# A nanobody against a Bacillaceae FeS cluster biogenesis domain-containing protein

Target protein: MKLEISQEAAQWYKEELELQANQSLRLFVRYGGVGGLQPGFSLAVKPEQPKEPLTQTSKEEITFYIEEEDSWYFDGHDLTVKYDASLDEPSFDYNETA

Starting nanobody (both chains are numbered sequentially): QVQLQESGGGLVQPGGSLRLSCAASGRTYSIVEGSWFRQAPGKEREFVAVARWSLGITFYADSVQGRFTVSRDDAKNTVYLQMNSLKPEDTAVYYCAILVRLRNGGYIEYWGQGTQVTVSS

Structure prediction before any mutation:
Amino acid sequence: MKLEISQEAAQWYKEELELQANQSLRLFVRYGGVGGLQPGFSLAVKPEQPKEPLTQTSKEEITFYIEEEDSWYFDGHDLTVKYDASLDEPSFDYNETA
Amino acid sequence: QVQLQESGGGLVQPGGSLRLSCAASGRTYSIVEGSWFRQAPGKEREFVAVARWSLGITFYADSVQGRFTVSRDDAKNTVYLQMNSLKPEDTAVYYCAILVRLRNGGYIEYWGQGTQVTVSS
């Protein structure tokens, strides 16, 4: 699976979480919530150092990544993190892997 | 932005009690979880407790079950950890984390900077 993030979304997280250059931000799967790719689960974000990254990308001097243990959640999809200007928030687009 | 400030730590004798507070400030959209972790010197950070208010669930690490209680005050955007029957093994820096739901349905986990708890005779 592939992880992409727009510059605007990366900047939003950097400012929101006051991240320093070379810090890492994990996108991780949690039980519960709504609006996720699979029912009963949702995607969350936290500052954390990588252990066994499945995929990663760098933008705004921040590393964004997904861990191997969460690979099951994406099930043939790639993730694009965009910025929603109308809500002033990031948004998640799940796209089937070609 | 959301900022977390932990307080209530300190030195206490074995068998004593402390109440940790974690006050959230800034744009606190919708707090759906409050959790506590701890890190003793030379060890990795470990889970202590979580309250998931949207699901009505609380869960505790085995080592603290029956002694610690997690709670919140929504009016103050504050999460608490009541620690009773403290043991020397509970000595650690305690960290608060909150989970906030965004309007787009994503979630962010924010972390405090920690408060020291020392249990010593």

All structures and binding outcomes here are predictions, with no experiment behind them.

## The CDR loops and their target partners

Q: Would E33W with E109F help or hurt the predicted interaction with the target?

A: Hurt, badly, so the starting design remains the current lead. The binder's Glu33 in CDR1 and Glu109 in CDR3 form salt bridges with target Arg30 and Lys46, respectively. Trp33 only grazes Arg30, while Phe109 keeps a backbone hydrogen bond to target Val45 and rests against Phe28 and Lys46. Aromatic bulk seems a poor trade for two charge pairs, though neither substitution is tested alone.

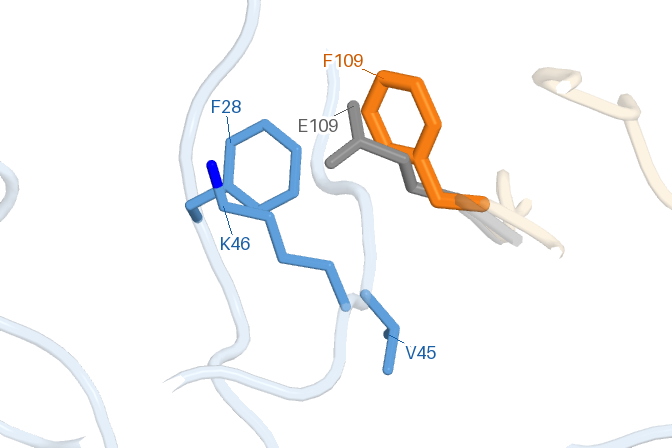
E109F beside target Phe28, Val45 and Lys46, with the old side chain gray, the new one orange and target residues blue. In every panel, a dashed line is a polar contact in that particular model; the text counts only contacts that most of the models share.

Q: Compare the R52Y/S54D variant with the current lead: which is predicted to bind more tightly?

A: The variant, and both substitutions carry forward. In CDR2, Ser54 has no steady partner, whereas Asp54 forms a salt bridge with target Arg30 and a hydrogen bond to the backbone of target Gly33. Binder position 52 goes from brushing target Tyr31 to no lasting contact. A more negative loop plausibly suits the nearby arginine, and either substitution could contribute.

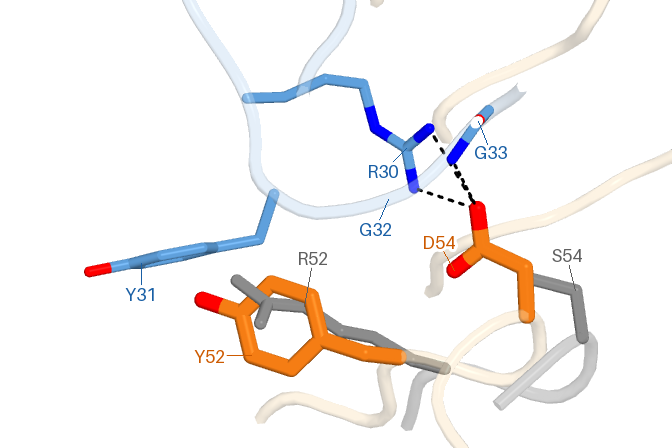
S54D and R52Y with target Arg30, Tyr31, Gly32 and Gly33.

Q: Is Y29G with Y110F deleterious to predicted binding?

A: Yes, and the pair is dropped. The binder's Tyr110 hydrogen-bonds to target Glu16 and lies against both Glu16 and Leu17. Phe110 retains only Leu17, and the backbone bond from binder Val2 to Glu16 also goes. The missing hydroxyl is a likely cause, although Gly29, which like Tyr29 has no steady target contact, might loosen CDR1.

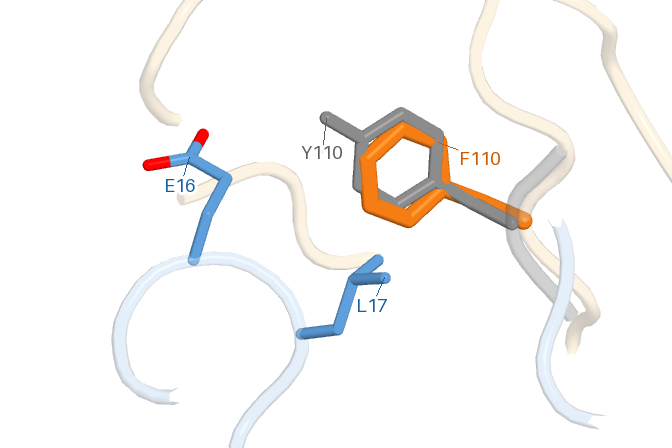
Y110F beside target Glu16 and Leu17.

Q: How does the L99I/N104T variant stack up against the current lead on modelled binding?

A: Ahead of it, so it takes over. The binder's Thr104 keeps Asn104's hydrogen bonds with target Glu89 and Pro90, and extends its packing from Glu89 to Asp84, Leu87, Pro90 and Ser91. Binder Ile99 adds target Phe28 to the existing Arg30 contact. These beta-branched side chains appear to fit more snugly, but their contributions cannot be separated.

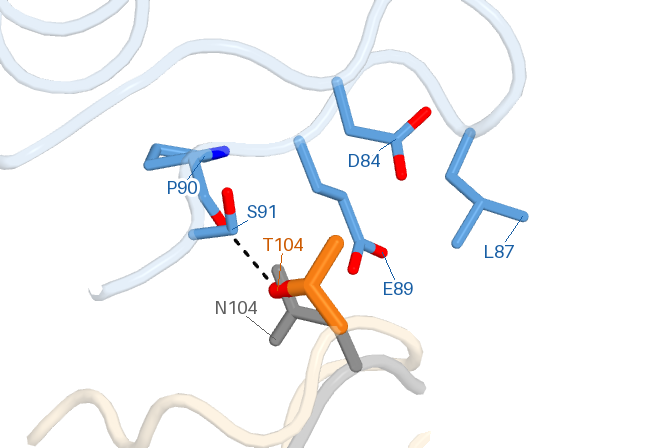
N104T among target Asp84, Leu87, Glu89, Pro90 and Ser91.

Q: Would D54E help or hurt the computed interaction?

A: Neither, really, and the binder keeps Asp54. Glutamate preserves the salt bridge to target Arg30 and the hydrogen bond to Gly33's backbone. Contact with target Gly32 disappears, while binder Tyr29 picks up target Glu89. Either acid apparently reaches the same polar partners.

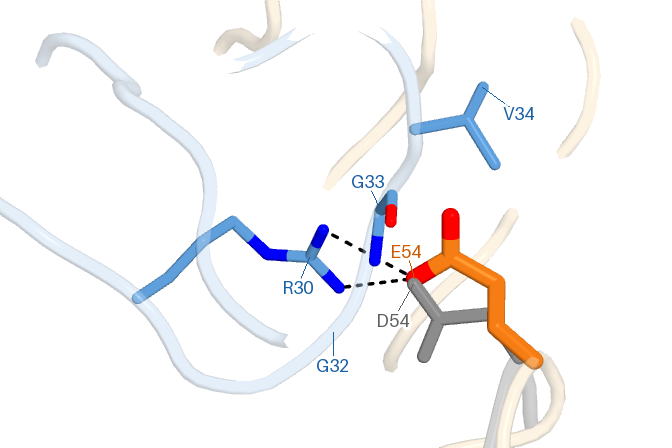
D54E with target Arg30, Gly32, Gly33 and Val34.

Q: Between the Y52F/R103Y variant and the current lead, which is expected to bind more tightly?

A: Neither; they look equivalent, and the lead stays. Binder Tyr103 gives up arginine's salt bridge to target Glu89 and hydrogen bond to Leu87, but still lies against both and keeps its backbone bond to Glu89. Binder Phe52 loosens its contact with target Tyr31. New hydrogen bonds from binder Gln1 and Thr104 to target Glu18 and Glu89 may compensate.

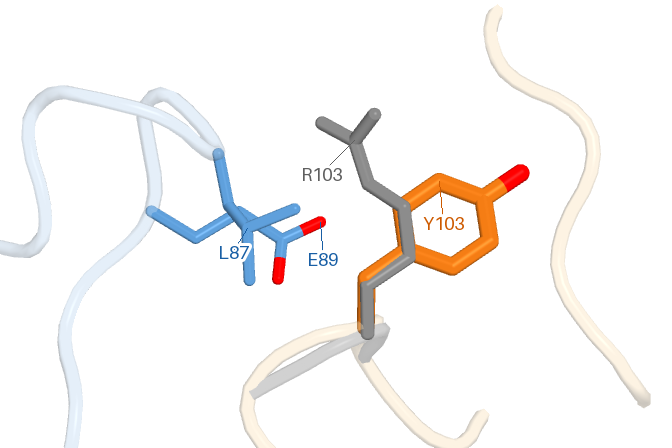
R103Y beside target Leu87 and Glu89.

## Around target Arg30 and the Ser42 strand

Q: Is Y107E deleterious to modelled binding?

A: No; it is advantageous, and it joins the current lead. The binder's Tyr107 spreads across target Arg30, Gly33 and Ser42 to Ala44, and hydrogen-bonds to Val34's backbone. Glu107 covers less, but forms a salt bridge with Arg30 and a hydrogen bond with Ser42, keeping the Ala44 contact and the backbone bond to target Val45. These polar matches seem to outweigh the lost packing, even as binder Asp54 trades its earlier partners for target Val34.

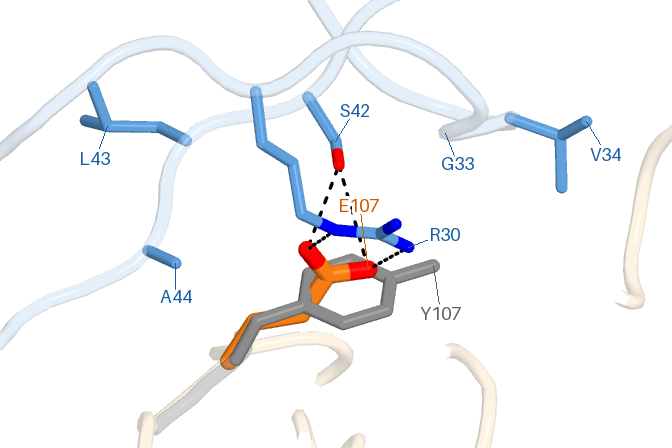
Y107E with target Arg30, Gly33, Val34, Ser42, Leu43 and Ala44.

Q: How does the D54T/E107I variant stack up on predicted binding?

A: Far behind the current lead. Binder Ile107 touches target Arg30 and adds a backbone bond to Leu43, but a hydrocarbon side chain cannot pair with Arg30's charge or Ser42's hydroxyl. CDR2 also lets go: Thr54 has no steady partner, and Tyr52 and Leu55 lose target Tyr31. Both losses may matter.

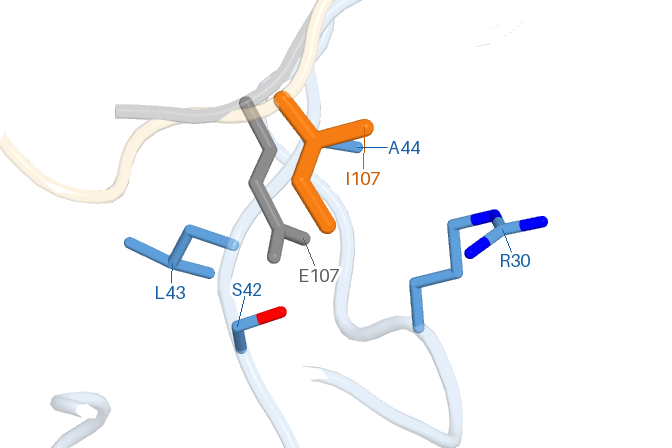
E107I with target Arg30, Ser42, Leu43 and Ala44.

Q: Would V32E with E107T help or hurt the modelled interaction?

A: Hurt, by a wide margin. Binder Thr107 hydrogen-bonds to the backbone of target Leu43 but lacks glutamate's links to Arg30 and Ser42. Binder Glu32 does form a salt bridge with Arg30, which valine hardly reaches. That this fails to rescue the variant suggests the placement of the acid matters.

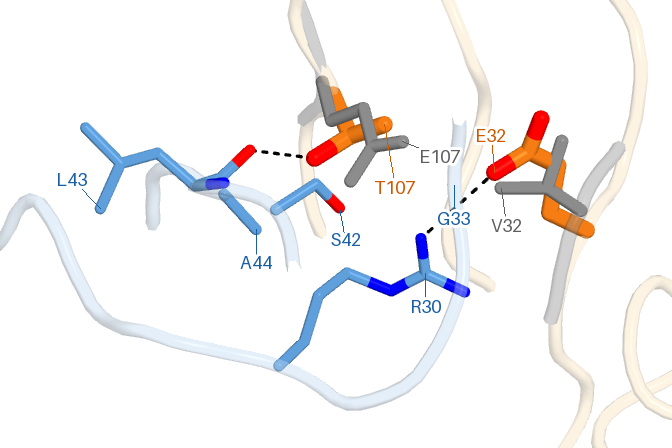
E107T and V32E with target Arg30, Gly33, Ser42, Leu43 and Ala44.

Q: Compare the I57F/R101Y variant with the current lead: which has the tighter predicted binding?

A: The lead, by far. Replacing binder Arg101 removes a positive charge close to target Arg30, and Tyr101 gains a hydrogen bond to the backbone of target Val34. Binder position 57 only skims target Tyr31 either way. Some packing by binder Tyr52, Asp54 and Leu102 is lost, but Asp54 regains its polar bonds, so the contacts do not explain so large a drop.

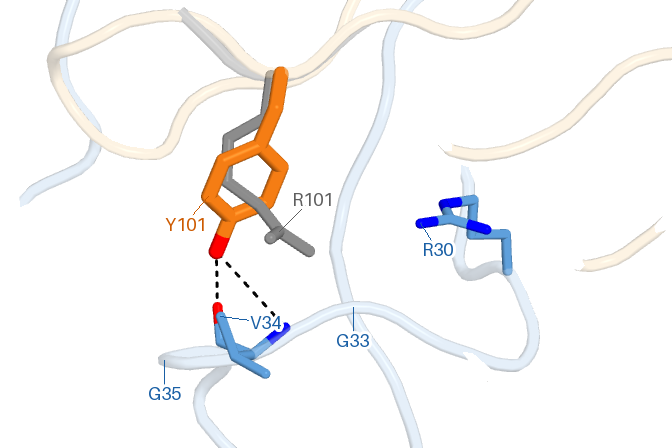
R101Y near target Arg30, Gly33, Val34 and Gly35.

## CDR2 and target Tyr31 to Val34

Q: Is Y52M with D54R deleterious to computed binding?

A: Yes, and the current lead stands. Binder Met52 keeps tyrosine's contact with target Tyr31 but loses Gly32, and binder Arg54 scarcely reaches target Val34, where aspartate sits closely. Thinner packing and added positive charge near target Arg30 are both plausible causes.

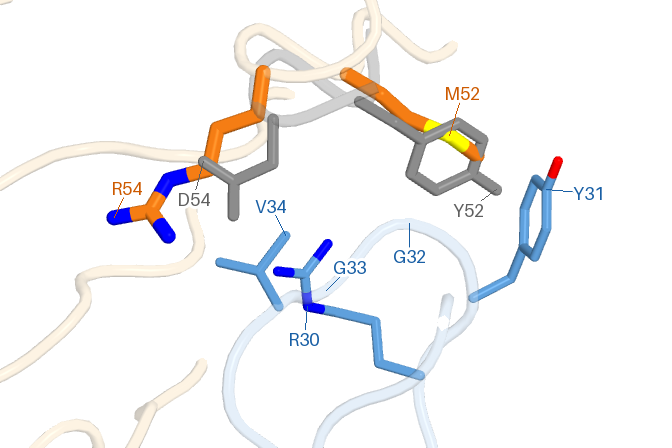
Y52M and D54R beside target Arg30 through Val34.

Q: How does the L55P/Y110H variant fare against the current lead on expected binding?

A: It falls behind. Binder Pro55 holds target Tyr31 but loses leucine's contact with Gly32. Binder His110 still touches target Glu16, without tyrosine's hydrogen bond or its Leu17 contact. This again suggests that tyrosine suits the target helix, though proline may also reshape CDR2.

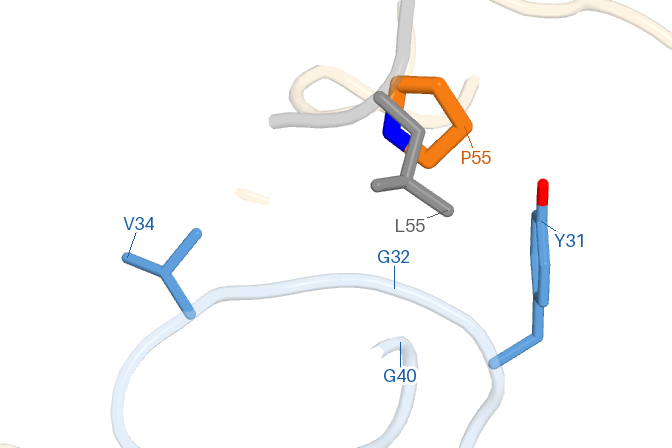
L55P with target Tyr31, Gly32, Val34 and Gly40.

## Along CDR3, with neighbouring CDR2

Q: Would L102Q with R103S help or hurt the predicted interaction?

A: Neither, really, so the pair is not kept. Binder Gln102 retains target Glu89 but loses Trp12 and Pro90. Binder Ser103 keeps the backbone bond to Glu89 and contact with target Leu87, while arginine's side-chain bonds vanish. Binder Arg27 may fill the gap, bridging to Glu89 and hydrogen-bonding to the backbones of target Leu87 and Asp88.

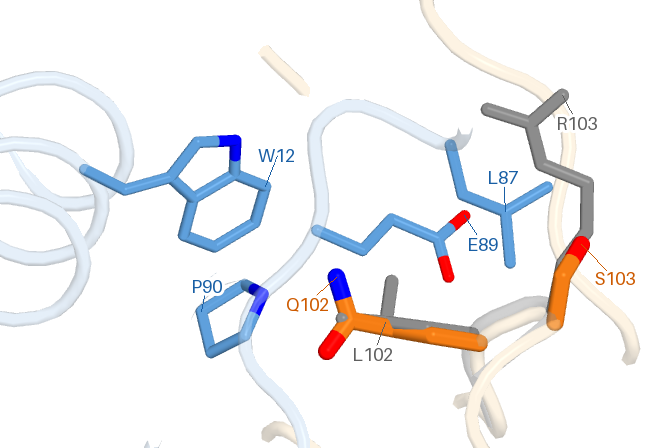
R103S and L102Q with target Trp12, Leu87, Glu89 and Pro90.

Q: Which is modelled to bind more tightly, the I57R/E107L variant or the current lead?

A: The lead is. Binder Leu107 rests against target Leu43 and Ala44 but forfeits the Arg30 salt bridge and Ser42 hydrogen bond. Binder Arg57 turns a faint contact with target Tyr31 into packing and a hydrogen bond, and binder Asp54 pairs with Arg30 again. These gains may soften the loss.

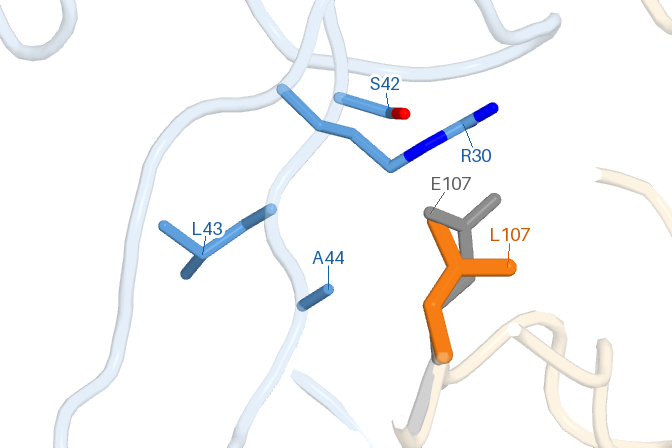
E107L with target Arg30, Ser42, Leu43 and Ala44.

Q: Is D54S with E107F deleterious to predicted binding?

A: Yes, severely. Binder Phe107 covers target Arg30 and Ser42 to Ala44, much as tyrosine does, but its ring forms neither glutamate's salt bridge nor its hydrogen bond. Binder Ser54 loses the contact with target Val34. Covering this patch seems insufficient without polar partners, though both substitutions may share the cost.

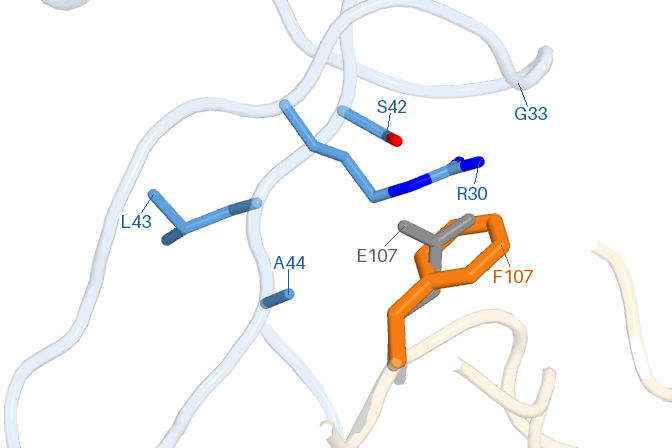
E107F with target Arg30, Gly33, Ser42, Leu43 and Ala44.

Q: How does the I108Y variant stack up on computed binding?

A: Far behind the current lead. Binder Ile108 nestles among target Trp12, Tyr13, Leu17 and Val45, a hydrophobic pocket between helix and strand. Tyr108 keeps only Val45, and binder Val2 loses its backbone bond to target Glu16. The longer, polar-tipped ring probably does not fit.

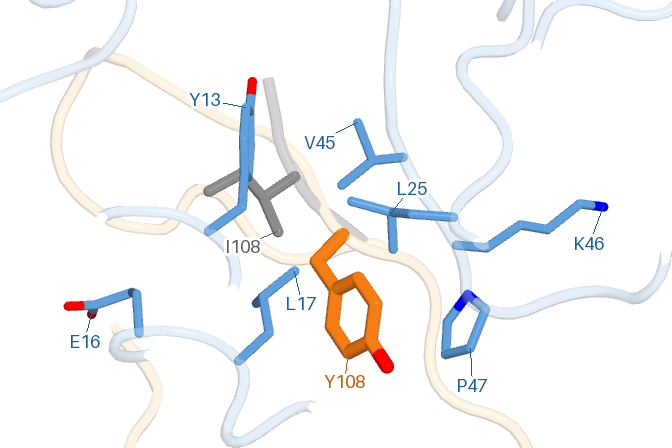
I108Y among target residues including Tyr13, Glu16, Leu17 and Val45.

Q: Would L55I with L102A help or hurt the modelled interaction?

A: Hurt, greatly. Binder Leu102 contacts target Trp12, Glu89 and Pro90, whereas alanine merely brushes Glu89. Binder Ile55 keeps target Tyr31 but loses Gly32, and binder Ile99 slips off target Arg30. Since the variant with Gln102 also loses Trp12 and Pro90 without penalty, those contacts alone are an unlikely explanation. Alanine may be too small, or L55I may be costly.

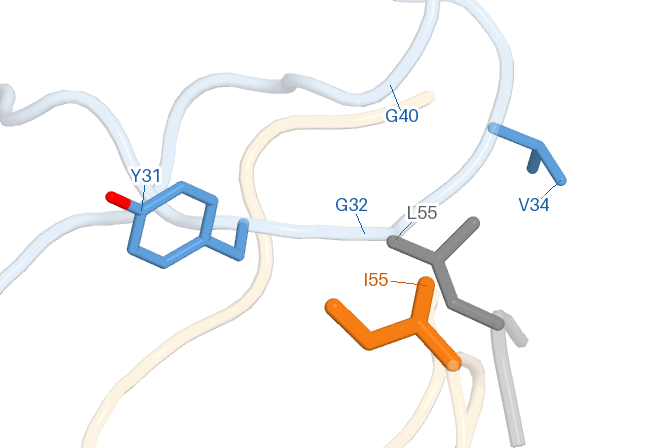
L55I with target Tyr31, Gly32, Val34 and Gly40.

## The whole interface

The best design carries R52Y, S54D, L99I, N104T and Y107E. It is predicted to bind far better than the starting nanobody, through a confidently modelled interface.

Its sequence: QVQLQESGGGLVQPGGSLRLSCAASGRTYSIVEGSWFRQAPGKEREFVAVAYWDLGITFYADSVQGRFTVSRDDAKNTVYLQMNSLKPEDTAVYYCAIIVRLRTGGEIEYWGQGTQVTVSS

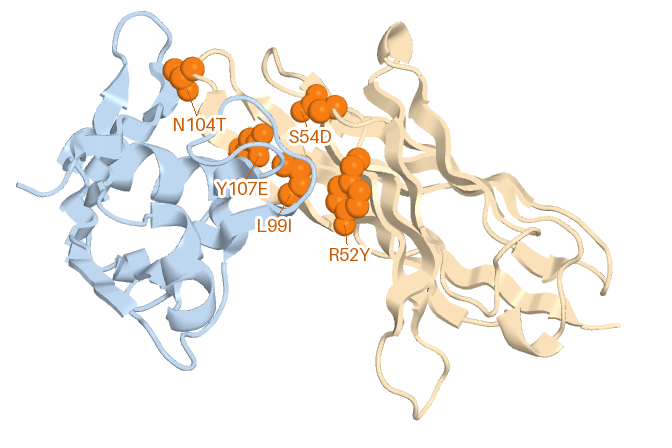
The final complex, with the target pale blue, the binder pale orange and side chains that differ from the start as orange spheres.

The predictions favor an interface carried by CDR3, with binder positions 107 and 109 bonded backbone to backbone with target Val45. The clearest preferences, each isolated by a single substitution, are glutamate at 107, facing target Arg30 and Ser42, and a compact hydrophobic isoleucine at 108.

Paired substitutions give more tentative support to the binder's acids at 33 and 109 for target Arg30 and Lys46, Tyr110 for target Glu16 and Leu17, and beta-branched Ile99 and Thr104. In CDR2, the favored combination is Tyr52, Asp54 and Leu55, lying along target Tyr31 to Val34. Binder position 103 looks tolerant, with its backbone bond surviving each replacement tried.

The predictions argue against a large ring at binder position 108, trading the acids at 33, 107 or 109 for uncharged side chains and, less certainly, arginine at 54 or alanine at 102. They favor well-placed negative charge around target Arg30 and a close hydrophobic fit beside the target helix.